Client: The target is a TfoX N-terminal domain-containing protein from the Terrabacteria group, possibly just one domain of it: MISASEAFEDLAAAYGEEPGVARRRMFGRDGLSRDGRFFAFLDKRGLVLKLPPATRTALVDAGDATTAEAVSPSMRKTWAIVPYADDPQRWRALTAEAFEHARP

The starting design is an 84-residue minibinder: EEEEEEEAEREYFLRVLEEGLQPYEVKDPREERLRRRAIRIFRREIEGFTPKQREALRAAVNDEDLREMIAEDAIKMAEEEENQ

This is the structural model for those sequences.
């Protein structure tokens, strides 16, 4: 299985070809933005994604993610932390949802 | 002038940081020291930003959910400096 870092590198490479998407590094954070707004960050706890409310709630209720309060309390309601769990396909699917959710 | 616009944006970023650091305005001397160091380090860092770095910070500041994260990142930098 590839590592969490390698999985994120694959995501960043794929999204680097999408119009309006930029990989951005800031203060040790590594993330993806769409039209000037972040939708994904790599974190030591997992992939931090800004997700539609229904998706975020379902994941948290199922125990498949946590709210992003551990990153910062203000992110609690709109962001989720998705552990890698050696499942890069889940990260890909959820990143696609975050990307679509980040429409201007 | 372009330099004046950059200065105005840097002051805006600093204002956002200071708002995110309000939880560190407690009476605990350590937290107060960290807050002051975080502001000093953040100011120094953004003065040296390239246009890409400025765009990255703007992207984060544009999302109100991420502003406290920025403040916590500045605190982490202050803690790392303290350990040098």
């Amino acid at each position: 299985m590839i590592s969490a870092s390698e999985a994120f590198e694959d995501l960043a490479a794929a999204y680097g070809e999408e119009p309006g998407v930029a990989r951005r590094r800031m203060f040790g954070r590594d993330g993806l933005s769409r039209d000037g707004r972040f939708f994904a960050f790599l974190d030591k706890r997992g992939l931090v994604l800004k997700l539609p409310p229904a998706t975020r709630t379902a994941l948290v209720d199922a125990g498949d993610a946590t709210t992003a309060e551990a990153v910062s309390p203000s992110m609690r309601k709109t962001w989720a932390i998705v552990p890698y769990a050696d499942d890069p396909q889940r990260w890909r699917a959820l990143t696609a949802e975050a990307f679509e959710h980040a429409r201007p | 002038e372009e330099e004046e616009e950059e200065e105005a944006e840097r002051e805006y970023f600093l204002r956002v940081l200071e708002e995110g650091l309000q939880p560190y305005e407690v009476k605990d001397p350590r937290e107060e020291r960290l807050r002051r160091r975080a502001i000093r380090i953040f100011r120094r860092e953004i003065e040296g930003f390239t246009p890409k770095q400025r765009e990255a910070l703007r992207a984060a500041v544009n999302d109100e959910d991420l502003r406290e994260m920025i403040a916590e990142d500045a605190i982490k930098m202050a803690e790392e400096e303290e350990n040098q």

Where do they meet?

Consultant: The target offers strand residues Arg24, Met26, Arg29, Phe38, Phe41, Lys50 and Trp79, loop residues including Phe27, and a helical stretch around Ser74 and Met75. Binder helices 2 to 4 and their connecting loops face this site. All structures and outcomes here are computed predictions, with nothing measured in a lab.

Client: Each round alters the baseline, the best binder so far. What do Phe42Met, Glu55Met, Glu64Met and Glu68Asp do?

Consultant: They are predicted to be very harmful, leaving no reliable pose. In the baseline, binder Phe42 rests on target Phe27, Glu55 pairs with target Arg24, and Glu68 hydrogen-bonds to target Ser74, which Glu64 only grazes. No single substitution can be blamed.

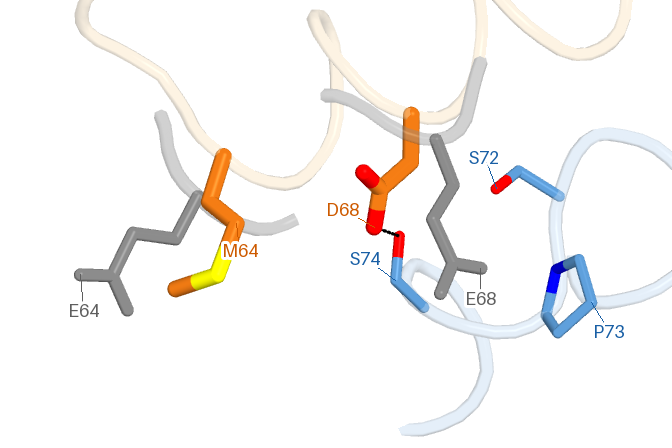
Glu68Asp and Glu64Met beside target Ser72, Pro73 and Ser74, with old side chains gray, new ones orange and target residues blue. Dashes in these pictures mark polar contacts in a single prediction; some don't hold up in repeat predictions, and the text doesn't count them.

Client: And Phe42Trp, Glu55Asp, Asp63Pro and Met77Ala?

Consultant: These come out far behind in the prediction, again without a dependable pose. Proline cannot keep binder Asp63's salt bridge to target Lys50, and two side chains touching target Phe27 change size. Either might contribute.

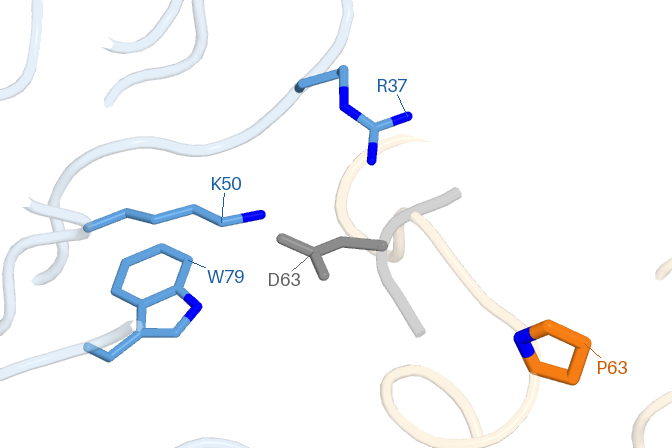
Asp63Pro, laid onto the earlier design's pose, near target Arg37, Lys50 and Trp79.

Client: What about Ala59Arg alone, in helix 3?

Consultant: The predicted harm is large, and the model cannot place the binder with confidence. Binder Ala59 lies against target Phe38, so a long, charged side chain may be hard to accommodate in this baseline.

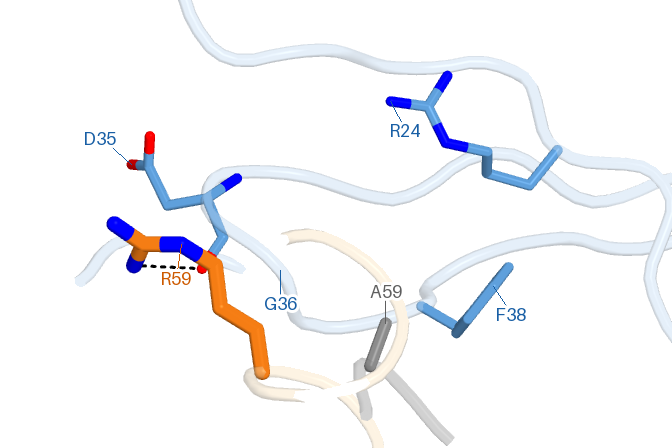
Ala59Arg with target Arg24, Asp35, Gly36 and Phe38.

Client: How do Ile46Phe, Glu55Tyr, Asp63Glu and Met69Thr fare?

Consultant: They fall far behind, with no trustworthy predicted pose. Binder Met69, in helix 4, reaches target Arg29, Phe41, Val71 and Met75. A short threonine probably cannot span that pocket, though the other substitutions cloud the cause.

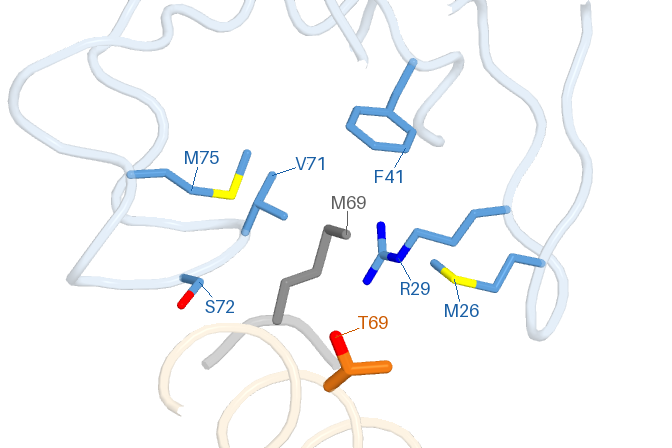
Met69Thr, laid onto the earlier design's pose, among target Arg29, Phe41, Val71 and Met75.

Client: Next is Ala60Met, in helix 3.

Consultant: It is predicted to be harmful. Alanine touches target Met26 and Phe38, while methionine keeps only Met26, and binder Met69 loses target Val71. Despite gains elsewhere, the extra bulk seems to disturb the fit.

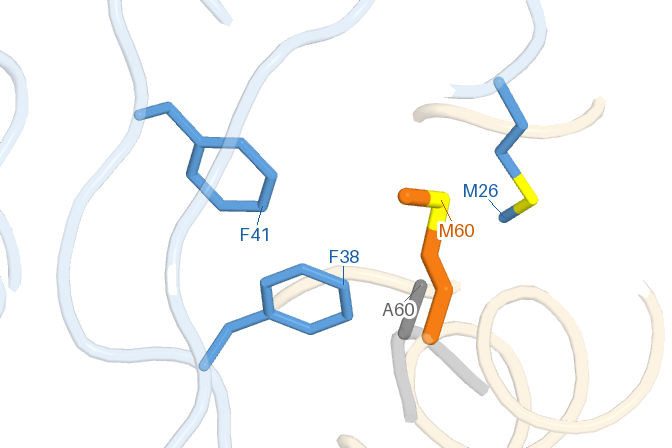
Ala60Met beside target Met26, Phe38 and Phe41.

Client: And Ala74Val, in helix 4?

Consultant: That comes out ahead in the prediction and becomes the baseline. Neither side chain touches the target steadily, and binder Leu66 loses target Phe41, so the contacts do not explain the gain.

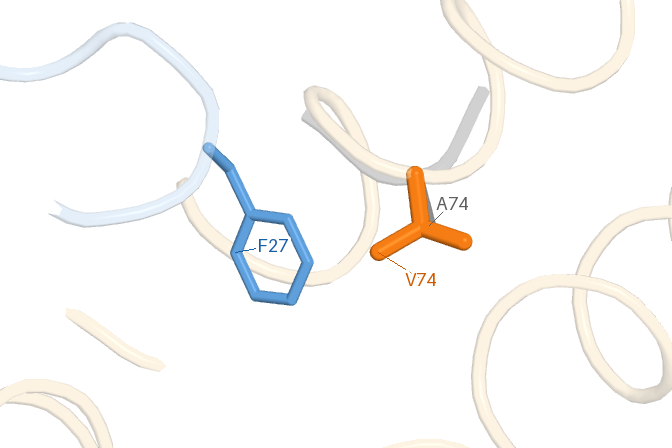
Ala74Val near target Phe27.

Client: What happens with Glu45Asp, Glu55Ser, Asp63Asn and Glu72Arg?

Consultant: The set is predicted to be very harmful, and no convincing pose remains. Serine and asparagine remove the charges that pair with target Arg24 and Lys50. Losing both may matter, but neither loss is isolated.

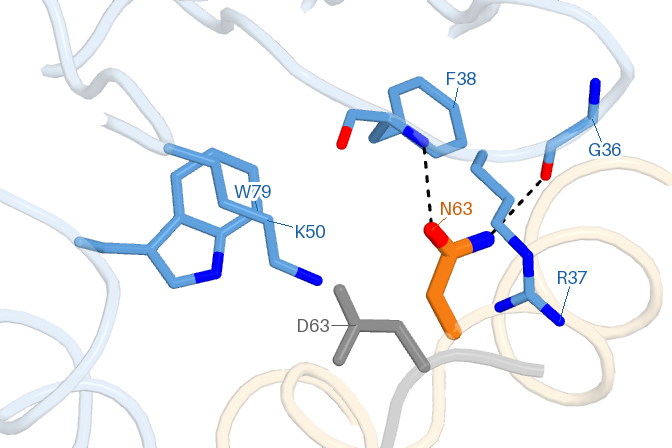
Asp63Asn near target Arg37, Phe38, Lys50 and Trp79.

Client: How about Phe49Leu, Glu55Thr, Glu68Gln and Glu72Lys?

Consultant: This round comes out behind in the prediction. Leucine loses the binder loop's contact with target Phe27, threonine touches target Arg24 without a salt bridge, and glutamine drops the hydrogen bond to target Ser74. Lysine gains one to the backbone of target Val71, apparently too little compensation.

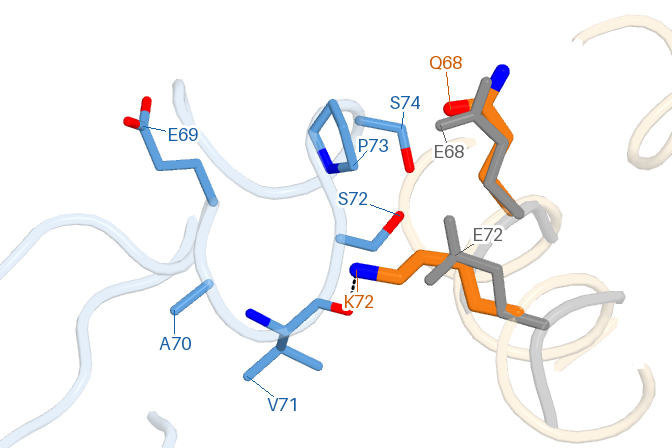
Glu68Gln and Glu72Lys along target Val71, Ser72, Pro73 and Ser74.

Client: What of Lys52Glu, Asn62Lys and Leu66Val?

Consultant: Together they are predicted to be helpful, and all are carried forward. In helix 4, valine keeps target Phe38 and trades Met75 and Trp79 for Phe41. Binder Phe49 and Ala56 gain target Met26, while Glu52 and Lys62 make no steady contact. Salt bridges to target Arg24 and Lys50 disappear, so improved nonpolar packing may outweigh them.

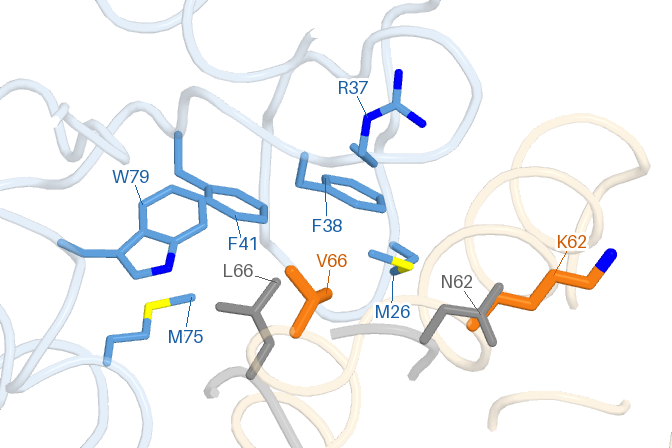
Leu66Val and Asn62Lys with target Arg37, Phe38, Phe41, Met75 and Trp79.

Client: And Phe49Arg, in the loop after helix 2?

Consultant: The prediction puts it far behind. Phenylalanine lies against target Met26 and Phe27, whereas arginine only brushes target Arg25 and Phe27. That greasy patch probably suits a ring better than a charge.

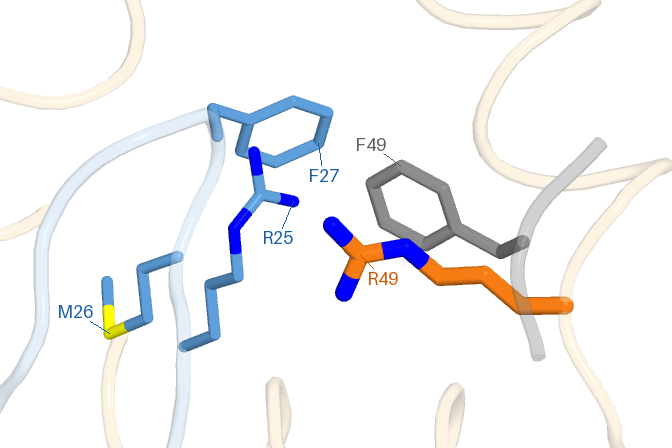
Phe49Arg beside target Arg25, Met26 and Phe27.

Client: What do Glu52Ala, Val66Leu and Lys76Arg give?

Consultant: A design that comes out behind in the prediction. Leucine regains target Met75 and Trp79, but binder Phe49 and Ala56 lose target Met26, and arginine brings like charge near target Arg29. More contacts at one position need not improve the whole.

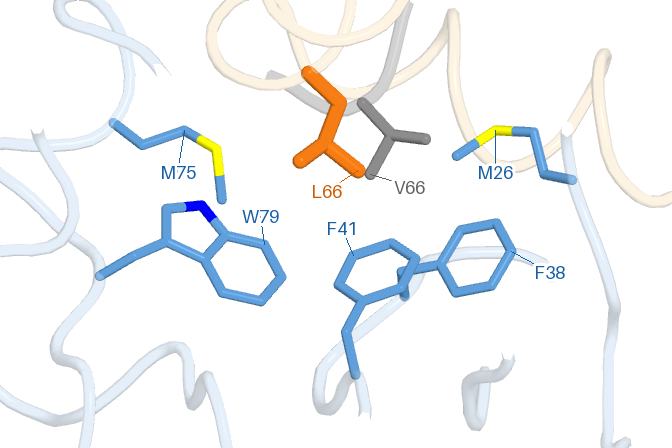
Val66Leu among target Phe38, Phe41, Met75 and Trp79.

Client: How does Ala60Met do on this baseline?

Consultant: It is predicted to be very harmful. Methionine keeps target Met26 and Phe38 and adds Arg24, yet binder Ile70 loses target Met26. Crowding is a plausible cause.

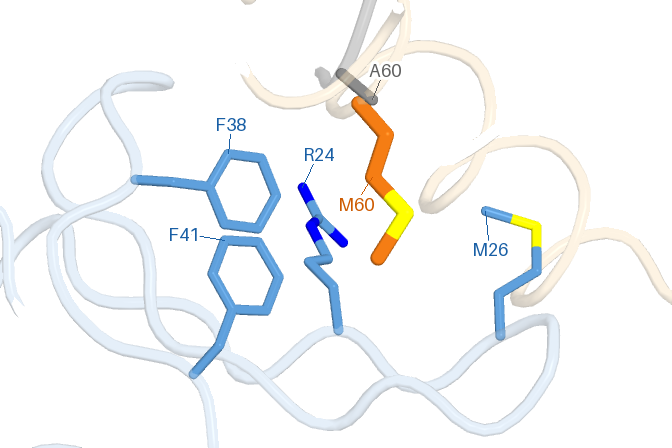
Ala60Met with target Arg24, Met26, Phe38 and Phe41.

Client: Then Ala59Arg, Glu72Tyr, Lys76Arg and Met77Leu?

Consultant: They come out ahead in the prediction, forming the new baseline. Binder Arg59 leaves target Phe38 and hydrogen-bonds to the backbone of target Asp35. Tyrosine lies on target Ser72 and Pro73, leucine firms up contact with target Phe27, and binder Glu52 now pairs with target Arg24. Binder Arg76 sits near target Arg29 despite their like charges. None earns the credit alone, and since Ala59Arg hurt by itself earlier, its effect appears to depend on context.

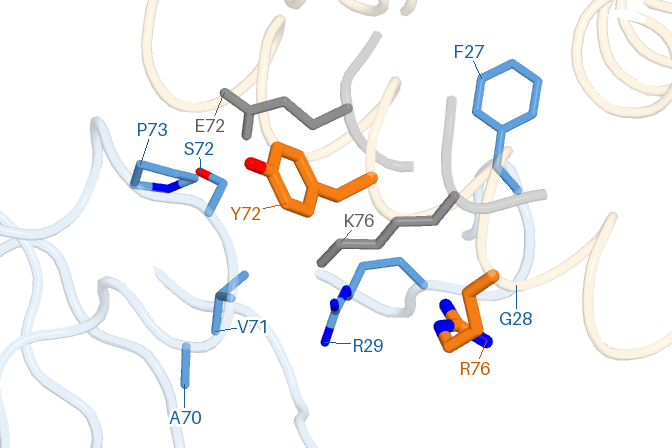
Glu72Tyr and Lys76Arg near target Phe27, Arg29, Ser72 and Pro73.

Client: What about Arg35Lys, Arg54Phe and Ala60Met?

Consultant: Large harm is predicted. Binder positions 35 and 54 have no steady target contact either way. Methionine touches target Phe38 as alanine does, but binder Arg59 loses target Asp35 and Gly36. That fits crowding at position 60, without proving it.

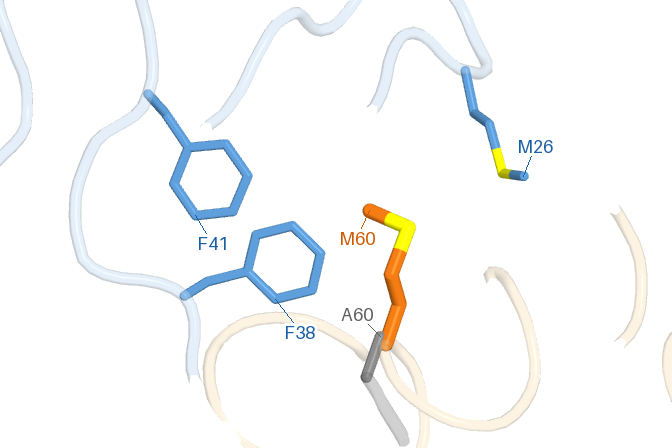
Ala60Met near target Met26, Phe38 and Phe41.

Client: And Glu6Arg, Arg54Phe and Asp63Glu?

Consultant: These land far behind in the prediction. Glutamate preserves the salt bridge to target Lys50, and the other two make no steady contact. Still, binder Glu52 loses target Arg24 and Arg59 loses target Asp35, suggesting an indirect shift of helix 3.

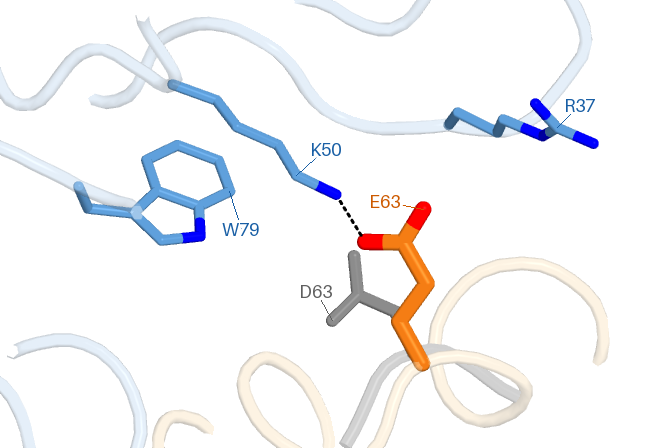
Asp63Glu with target Arg37, Lys50 and Trp79.

Client: How do Glu45Leu, Val66Arg, Glu68Tyr and Val74Trp turn out?

Consultant: They are predicted to be very harmful, with no credible pose. Arginine puts charge where valine meets target Phe38 and Phe41, and tyrosine replaces a glutamate hydrogen-bonded to target Ser72 and Ser74. The other two alter residues now touching target Phe27. Any could be responsible.

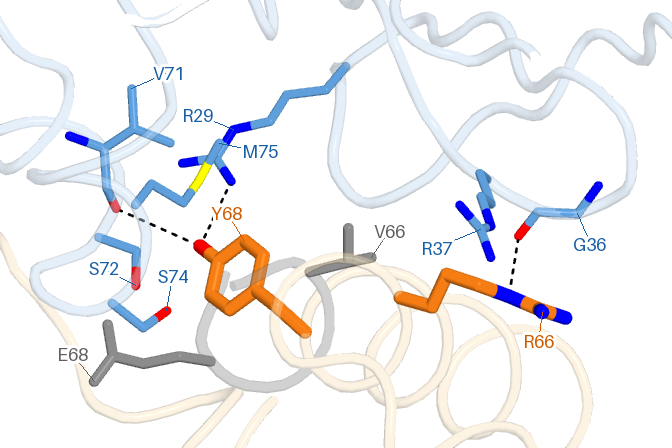
Glu68Tyr and Val66Arg near target Arg37, Ser72, Ser74 and Met75.

Client: Which design is best overall?

Consultant: The one combining Lys52Glu, Ala59Arg, Asn62Lys, Leu66Val, Glu72Tyr, Ala74Val, Lys76Arg and Met77Leu. It comes out far ahead of the start in the prediction, with a confidently modelled interface: EEEEEEEAEREYFLRVLEEGLQPYEVKDPREERLRRRAIRIFRREIEGFTPEQREALRRAVKDEDVREMIAYDVIRLAEEEENQ

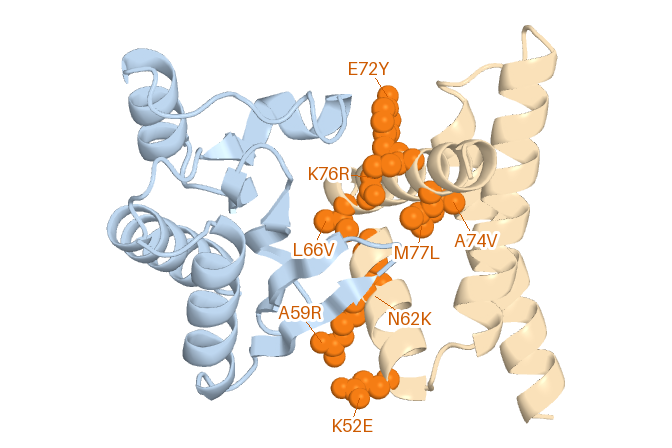
The final complex, with the target pale blue, the binder pale orange and side chains that differ from the start as orange spheres.

Client: So what does this target want?

Consultant: The predictions favor nonpolar cover for target Phe27, from binder Phe42, Ile46, Phe49, Ile70, Val74 and Leu77. They favor a small Ala60 against target Phe38, with compact Val66 and long Met69 against target Phe41. Around that core, binder acids at 52, 63 and 73 pair with target Arg24, Lys50 and Arg29, while Asp65 and Glu68 hydrogen-bond to target Ser74 and its neighbors.

The clearest things to avoid are methionine at binder position 60 and arginine at 49, while arginine at 59 is favored only in combination. Most other preferences rest on grouped substitutions or modelled contacts and are less certain.